# Designing against a helical face built around a tryptophan

A tryptophan sits at the center of this site, and one helix of the binder lays several side chains against it. The target is a DUF4406 domain-containing protein from Bacteroidota. Its contact surface is mostly helical: greasy patches run away from the tryptophan on both sides, and charged residues lie close by. The binder is a 63-residue minibinder with a loop at its start followed by two helices. Every structure and every effect on binding described here comes from computation; nothing was measured at the bench.

Target sequence: MKKCYIAGYIGDLPAEIYTANFEAAKQEVIALGFEPVSPLDLPHCHNRTWCDYMREDLIALLSCHSVYALRNWRKSPGATIEINLALSVGIHIIHQL

Starting binder sequence: GAYDAPFDAPGDPTVRREIRLVFELLMRLRAEIRHSPLRNMSNEDLKAELVRQISRFFDRLRQ

The predicted pose of the binder on its target:
Amino acid sequence: MKKCYIAGYIGDLPAEIYTANFEAAKQEVIALGFEPVSPLDLPHCHNRTWCDYMREDLIALLSCHSVYALRNWRKSPGATIEINLALSVGIHIIHQL
Amino acid sequence: GAYDAPFDAPGDPTVRREIRLVFELLMRLRAEIRHSPLRNMSNEDLKAELVRQISRFFDRLRQ
């Protein structure tokens, strides 16, 4: 099954809000016939800086066939980097409606 | 908690610097993709090469 990375905004949203957003996105990706890859589920490294998260997230993205861009992705510098990298390497972008 | 993933905290100067550096990495990678040998790679070979380049970038950043 082809993998689809979920790119979206976390920022200063409450945990219950961004968790619900990414969980709904996982169900939408499953309904499209893909295996979801959520950054919230990745074993991020122990240092826990923004760069530490971005490194693991970018590596996970590069293992995927497509990216599911959540409606709020443009608010996120991290998701913006992810979308721009995907465009450069031929990873398909699917936009959440 | 809600702040376990702080990568969208724009008020933190350290996070702002890291964002800028990673955007600079992205710009460099885009330029390299336009040139041989990266331009002629399959998408899978390109992905593998970018994993190596991204890993080296982040390794140097932590020094």

The tryptophan is the target's Trp50. In the starting model, the binder's Val15, Glu18, Ile19 and Val22, all on helix 1, pack against it. Helix 1 continues along the target's Ile81 and Leu85 to Ser88. Helix 2 covers Leu62, Leu58 and Arg55, while the loop reaches Ile10 and Tyr53.

Each variant below is compared with the reference, the best design so far. It replaces the reference only if its predicted affinity is higher.

## The loop and the two helices beside Trp50

What happens when Ala2, in the binder's opening loop, becomes proline (Ala2Pro)? The alanine makes no steady contact with the target.

Prediction: predicted affinity is about the same, and the reference stays. Pro2 makes no steady contact either, which fits a position that contributes little here.

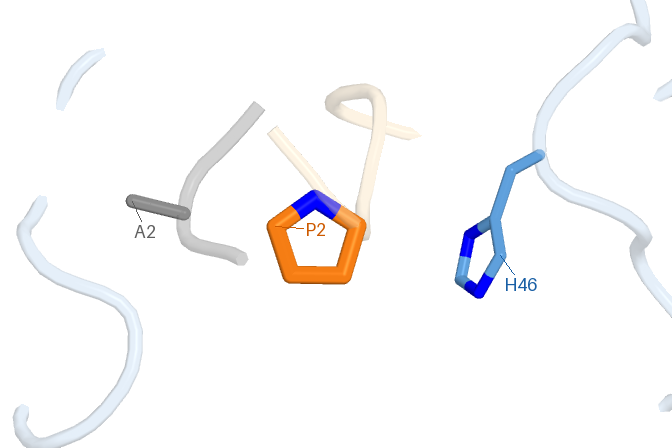
Ala2Pro near the target's His46, with the old side chain in gray, the new one in orange and the target in blue. These views use one predicted model apiece and draw its polar contacts as dashes; the text follows the consensus of the predictions, so the two can differ.

Can the binder take a polar residue on each helix, with Val22Ser on helix 1 and Phe58Arg on helix 2? Val22 packs on the target's Trp50 and Ile81. Phe58 covers Cys51, Met54, Arg55 and Leu58.

Prediction: predicted affinity is far lower. The model no longer settles on a trustworthy pose, so new contacts can't be read. Both mutations replace a greasy side chain with a polar one, and Phe58Arg also brings a positive charge toward the target's Arg55. Either could be responsible.

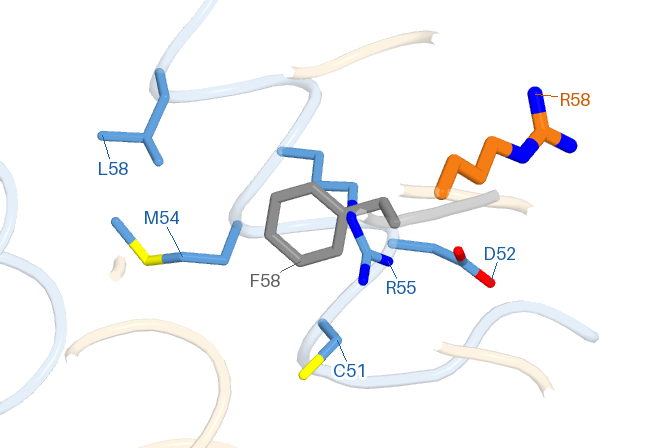
Phe58Arg beside the target's Cys51, Asp52, Met54, Arg55 and Leu58.

How does helix 1 respond to Glu18Ile together with Phe23Leu? Glu18 packs on the target's Trp50 and Cys51, and its side chain hydrogen-bonds to the backbone of Cys51. Phe23 packs on Thr80 and Ile81.

Prediction: this pair comes out with lower predicted affinity. Ile18 still packs on Trp50 and Cys51 but has lost the hydrogen bond, while Leu23 only grazes Ile81. The pose shifts, costing Val22 its contact with Trp50 even as the binder's Leu50 gains Leu62 and Val89. A smaller side chain at 23 and a nonpolar one at 18 may both contribute, but the pair can't be separated.

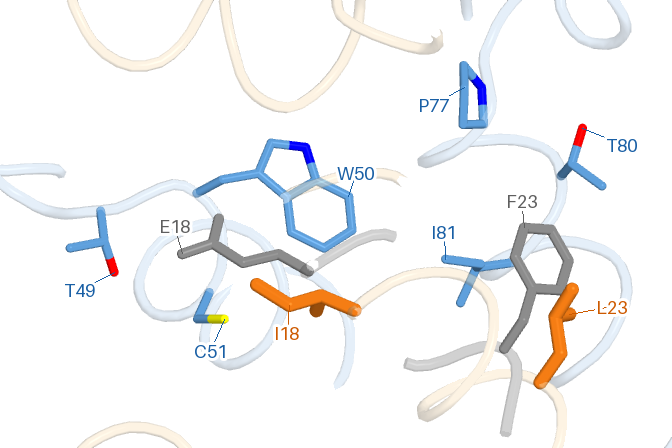
Glu18Ile and Phe23Leu facing the target's Trp50, Cys51, Thr80 and Ile81.

## From Ser88 back to the loop

Would histidine serve in place of Ile33, toward the far end of helix 1 (Ile33His)? The isoleucine packs on the target's Ser88.

Prediction: far lower predicted affinity. His33 hardly meets Ser88, and the shifted pose loses Phe7's packing on Ile10. New contacts from the binder's Arg30 and Leu50 don't make up for it. Histidine is more polar than isoleucine, which may suit this spot poorly.

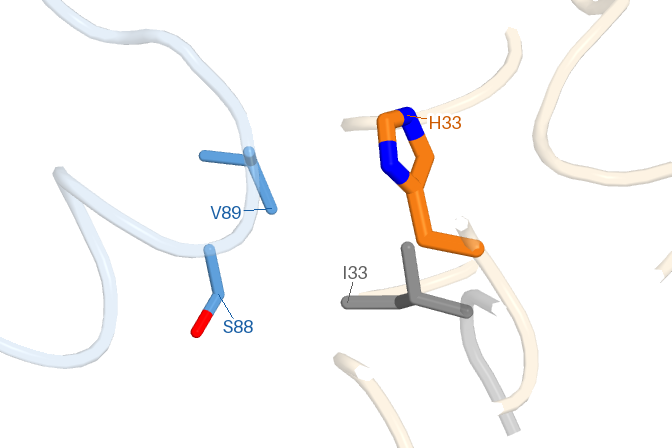
Ile33His beside the target's Ser88 and Val89.

What if a loop residue and a helix 2 residue both lose their bulk, through Phe7Asp and Leu46Ala? Phe7 packs on the target's Ile10 and Tyr53, and Leu46 packs on Val89.

Prediction: predicted affinity is far lower, with no reliable placement of the binder. Two greasy contacts are cut at once, a plausible cause, but this variant can't say which one matters more.

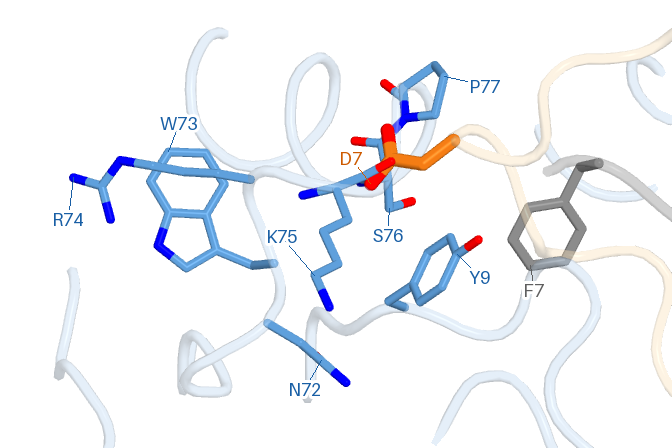
Phe7Asp, drawn on the earlier design's pose, near the target's Trp73, Ser76 and Pro77.

Can leucines do the loop's work, with Ala2Leu and Phe7Leu made together? In the reference, Ala2 has no steady contact, and Phe7 packs on the target's Ile10 and Tyr53.

Prediction: predicted affinity is about the same, so the reference is unchanged. After a shift in pose, Leu2 packs on Trp50 while Leu7 just brushes Gly11. The greasy contact gained at 2 may offset the one lost at 7.

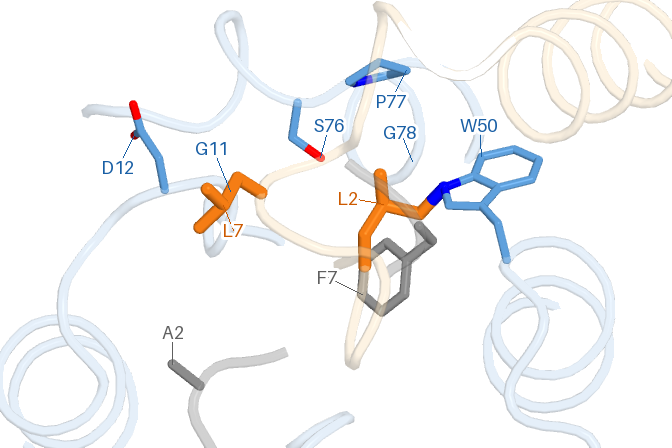
Ala2Leu and Phe7Leu near the target's Gly11, Trp50 and Pro77.

Is there room for Val22Leu on helix 1 alongside Lys47Tyr on helix 2? Val22 packs on the target's Trp50 and Ile81. Lys47 packs on Leu62 and Ile91, and its side chain hydrogen-bonds to the backbone of Cys64.

Prediction: the variant falls to far lower predicted affinity, and its pose is too uncertain to interpret. Both new side chains are larger and may not fit, though which one does the damage is unknown.

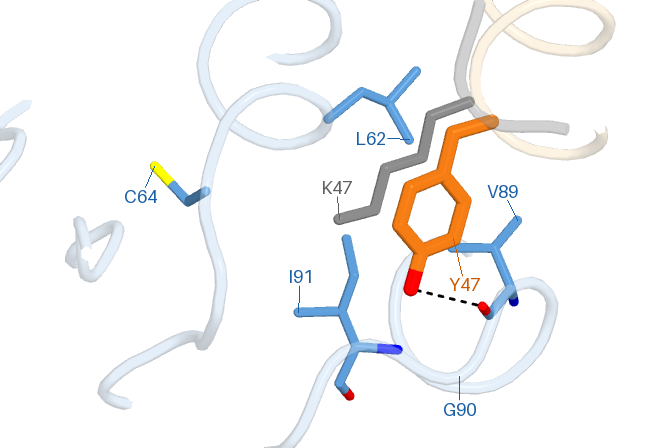
Lys47Tyr beside the target's Leu62, Cys64 and Ile91.

What do two larger side chains do near Ser88, as Arg30Met and Ile33Phe? Both positions are on helix 1. Arg30 makes only slight contact with the target's Ser88, while Ile33 packs on it.

Prediction: predicted affinity is far lower. Met30 now packs on Ser88, but Phe33 has no steady contact. The pose shifts, and the binder's Phe7 and Leu26 lose Ile10 and Asn84. Phenylalanine may be too big for the space isoleucine filled, although the two mutations arrive together.

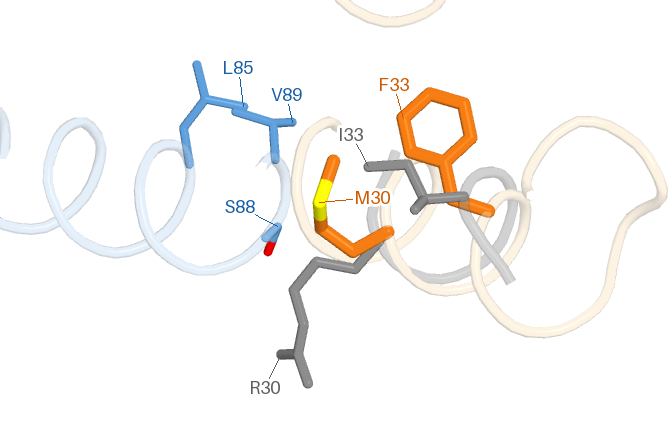
Arg30Met and Ile33Phe near the target's Leu85, Ser88 and Val89.

## Loop flexibility and the end of helix 1

Does the loop need its proline at position 6, or will glycine do (Pro6Gly)? Pro6 lightly touches the target's Trp50 and Tyr53.

Prediction: predicted affinity is higher, and Pro6Gly becomes part of the new reference. Gly6 itself has no steady contact. Instead the pose shifts: the binder's Leu50 packs on Leu62, and Phe58's backbone hydrogen-bonds to Arg55, though Leu26 loses Asn84. Glycine is more flexible than proline, which may let the loop adjust so that the helices sit better.

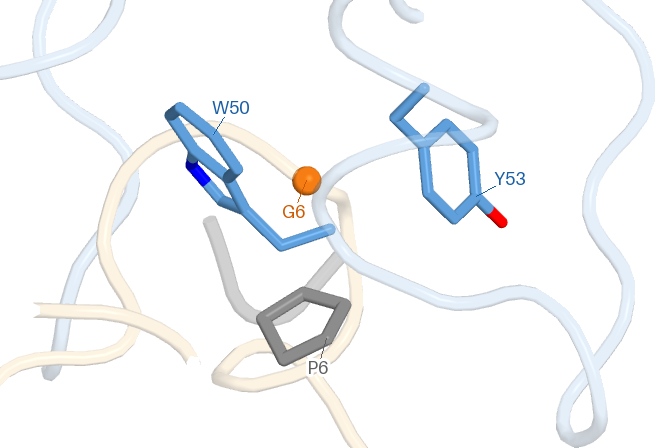
Pro6Gly near the target's Trp50 and Tyr53, with the old binder laid onto the new pose.

Would adding a hydroxyl to the loop's aromatic residue, Phe7Tyr, help it hold the tryptophan? In this reference, Phe7 has only light contact with the target's Trp50.

Prediction: tyrosine gives lower predicted affinity. Yet Tyr7 packs on Trp50, and the neighboring Asp8 gains Pro77. The contacts don't explain this result.

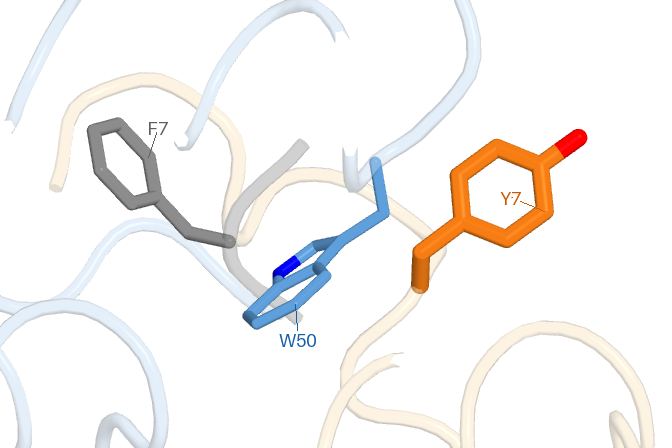
Phe7Tyr against the target's Trp50.

How does Ile33Phe fare with no other mutation beside it? Ile33 still packs on the target's Ser88 from helix 1.

Prediction: predicted affinity is far lower, and no dependable pose emerges. With Arg30 untouched, the loss belongs to Ile33Phe. Excess size remains the simplest inference.

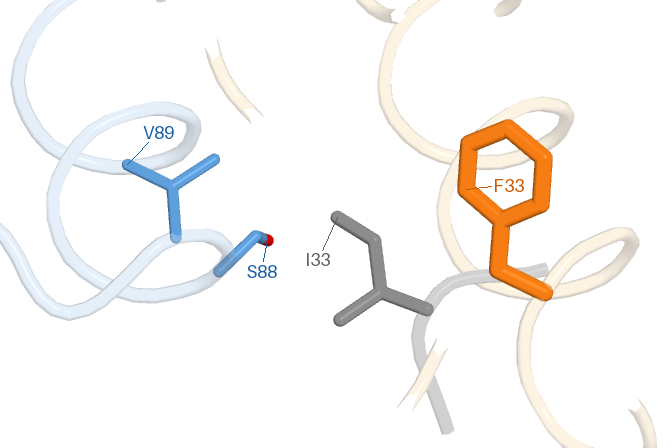
Ile33Phe, drawn on the earlier design's pose, beside the target's Ser88 and Val89.

What about trimming position 33 slightly while enlarging its neighbor, with Ile33Val and Arg30Tyr? Ile33 packs on the target's Ser88, and Arg30 makes slight contact with the same residue.

Prediction: this too has far lower predicted affinity. Tyr30 packs on Ser88, but Val33 scarcely reaches it, and Phe58's backbone hydrogen bond to Arg55 disappears. Valine is one carbon shorter than isoleucine, which may leave the spot underfilled; the tyrosine could also be at fault.

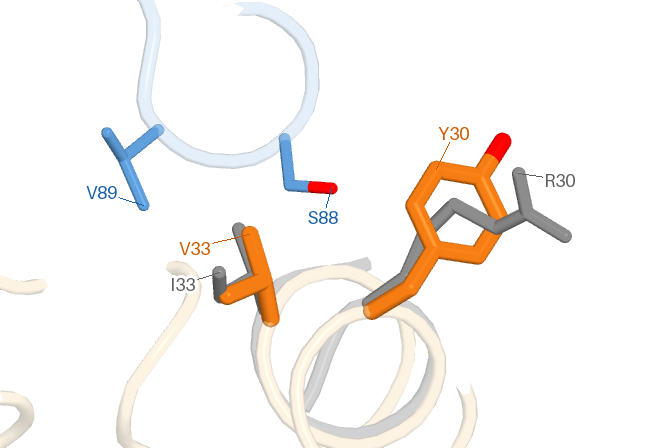
Arg30Tyr and Ile33Val near the target's Ser88 and Val89.

## Charges near Asp52, and the greasy helix contacts

Can two charged residues give way to neutral ones, through Glu18Gln on helix 1 and Arg62Gln near the end of helix 2? Glu18 packs on the target's Trp50 and Cys51. Arg62 forms a salt bridge with Asp52, and in the starting model it also lies close to the like-charged Arg55.

Prediction: predicted affinity is higher, and both mutations enter the reference. Gln18 keeps its packing on Trp50 and Cys51. Gln62 packs on Cys51 and hydrogen-bonds with both Asp52 and Arg55. Easing the repulsion between Arg62 and Arg55 may help, but the gain belongs to the pair.

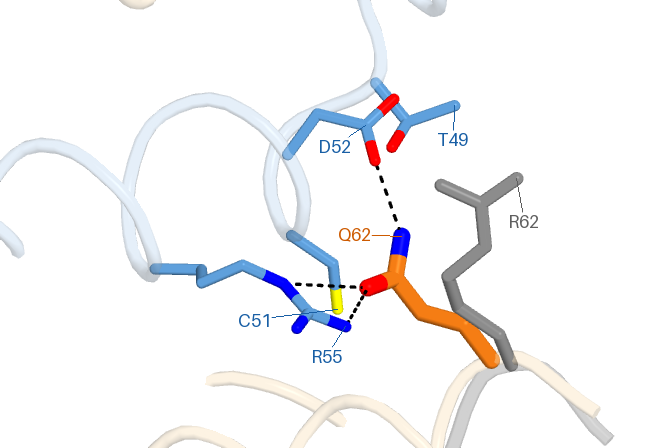
Arg62Gln among the target's Cys51, Asp52 and Arg55.

What does Phe7Asp do as a lone mutation in this reference? Phe7, in the loop, packs on the target's Trp50.

Prediction: predicted affinity is about the same, and the reference keeps its phenylalanine. Asp7 forms a backbone-to-backbone hydrogen bond with Arg48. In the shifted pose, the backbone of the binder's Gly1 hydrogen-bonds to Glu82, and Asp4 packs on Gly11. These polar contacts may compensate for the lost aromatic packing.

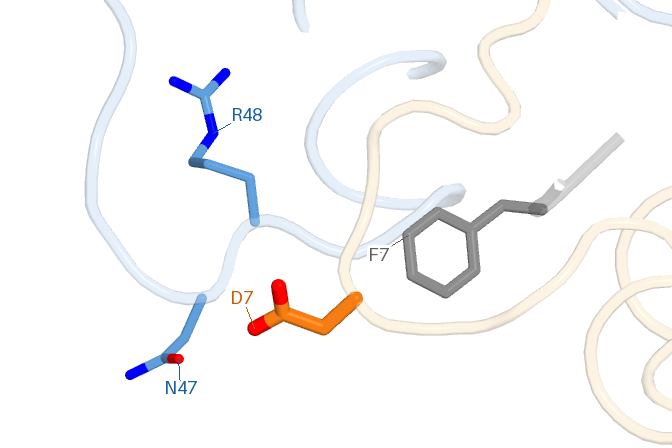
Phe7Asp near the target's Asn47 and Arg48, with the old binder laid onto the new pose.

Can the helices trade side-chain sizes, with Leu26Phe on helix 1 and Phe58Leu on helix 2? Leu26 packs on the target's Ile81 and Leu85. Phe58 packs on Cys51, Met54, Arg55 and Leu58, and its backbone hydrogen-bonds to Arg55.

Prediction: predicted affinity is far lower, without a pose firm enough to show contacts. Both residues stay greasy, so size and shape are the likelier issue, at one position or both.

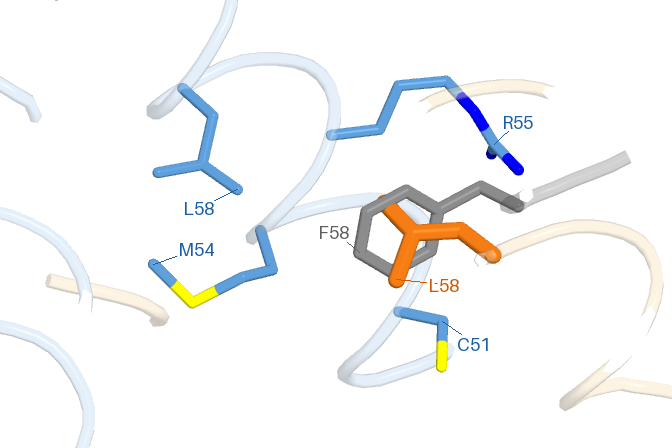
Phe58Leu beside the target's Cys51, Met54, Arg55 and Leu58.

Does Ile33 tolerate threonine, a smaller and more polar side chain (Ile33Thr)? The isoleucine packs on the target's Ser88.

Prediction: threonine brings far lower predicted affinity. Thr33 has little contact with Ser88, and the binder's Leu50 loses Leu62. A new hydrogen bond from Arg30 to Asn84 doesn't rescue it. Less greasy surface at 33 is a reasonable explanation.

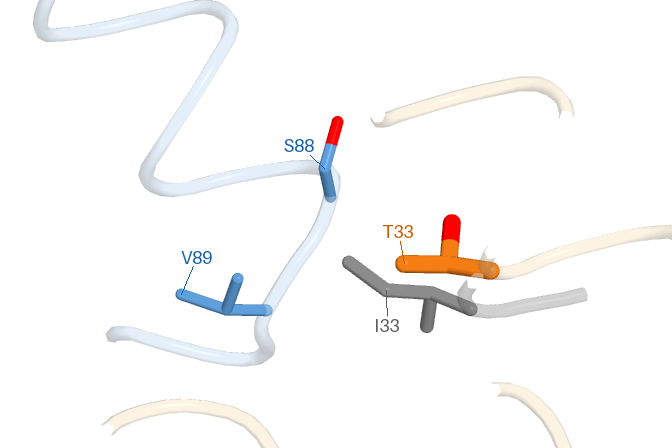
Ile33Thr near the target's Ser88 and Val89.

What if glutamine replaces the helix 2 phenylalanine, as Phe58Gln, while the loop takes Ala5Asn? Phe58 packs on the target's Cys51, Met54, Arg55 and Leu58, with its backbone bonded to Arg55. Ala5 lightly touches Ile10, Gly11 and Asp12.

Prediction: predicted affinity is far lower, and the binder's position can't be modelled with confidence. Losing a broad aromatic surface at 58 is a likely contributor, though Ala5Asn was not tested alone.

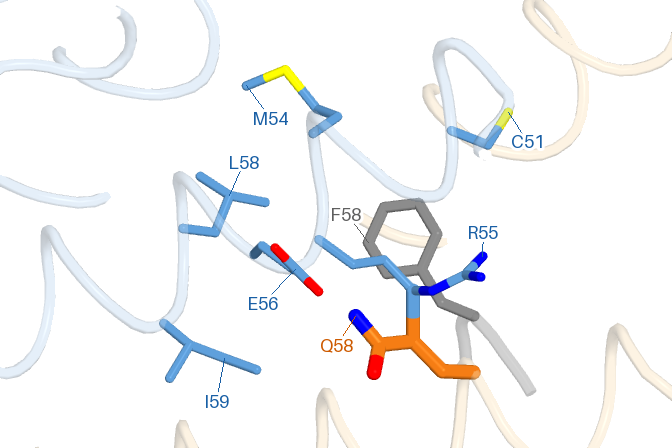
Phe58Gln near the target's Cys51, Met54, Arg55 and Leu58.

Could asparagine at position 33 exchange packing for a hydrogen bond (Ile33Asn)? Ile33 packs on the target's Ser88.

Prediction: predicted affinity is far lower. Asn33's side chain does hydrogen-bond to the backbone of Ser88, and Phe7 gains Tyr53, but Phe58's backbone loses its bond to Arg55. One polar contact seems a poor substitute for isoleucine's greasy bulk.

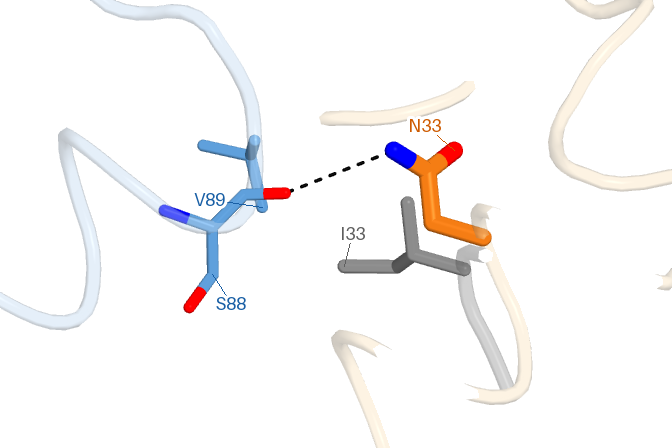
Ile33Asn beside the target's Ser88 and Val89.

## The assembled interface

The best design carries three mutations: Pro6Gly, Glu18Gln and Arg62Gln. Its predicted affinity is far higher than the starting design's, and its modelled interface is confident.

Final binder sequence: GAYDAGFDAPGDPTVRRQIRLVFELLMRLRAEIRHSPLRNMSNEDLKAELVRQISRFFDRLQQ

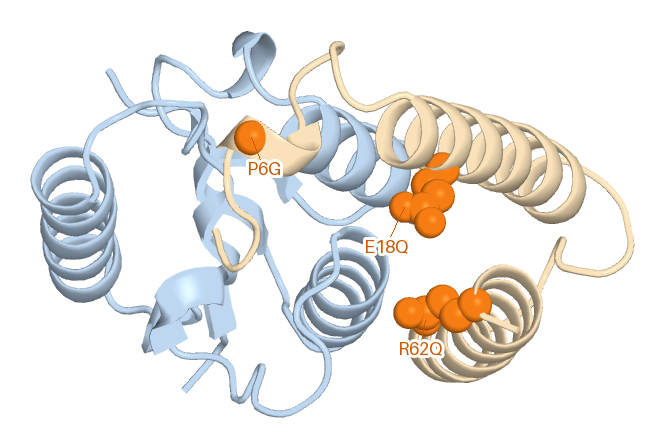
The whole final complex, target in pale blue and binder in pale orange, with side chains that differ from the start as orange spheres.

## What this target wants from a binder

The predictions favor a greasy helix 1 laid across the target's Trp50, Ile81, Leu85 and Ser88. Position 33 is the clearest case: keep isoleucine. Phenylalanine, histidine, threonine and asparagine each fail there alone, and valine fails alongside Arg30Tyr. Valines at 15 and 22, Ile19, Phe23 and Leu26 supply the rest of that surface. Changes at 22, 23 and 26 all accompany lower predicted affinity, but never in isolation.

On helix 2, the predictions favor a large aromatic at 58, over the target's Cys51, Met54, Arg55 and Leu58. Arginine, leucine and glutamine there all coincide with far lower predicted affinity, each time with a second mutation present. Leu46, Leu50, Val51 and Ile54 extend the greasy contact, and Lys47 reaches the backbone of Cys64. Replacing Leu46 or Lys47 looks risky, though neither change was isolated.

Near Asp52 and Arg55, a neutral polar residue at 62 looks better than arginine, and glutamine suits 18, with the credit shared between them. Asp59 still offers Arg55 a salt bridge.

The loop is more forgiving. Glycine at 6 is favored over proline, position 2 accepts proline, and position 7 accepts aspartate in the later reference, although tyrosine there lowers predicted affinity. What to avoid, above all, is giving up well-packed greasy side chains on the helices for polar ones, or assuming that a new hydrogen bond will repay the loss.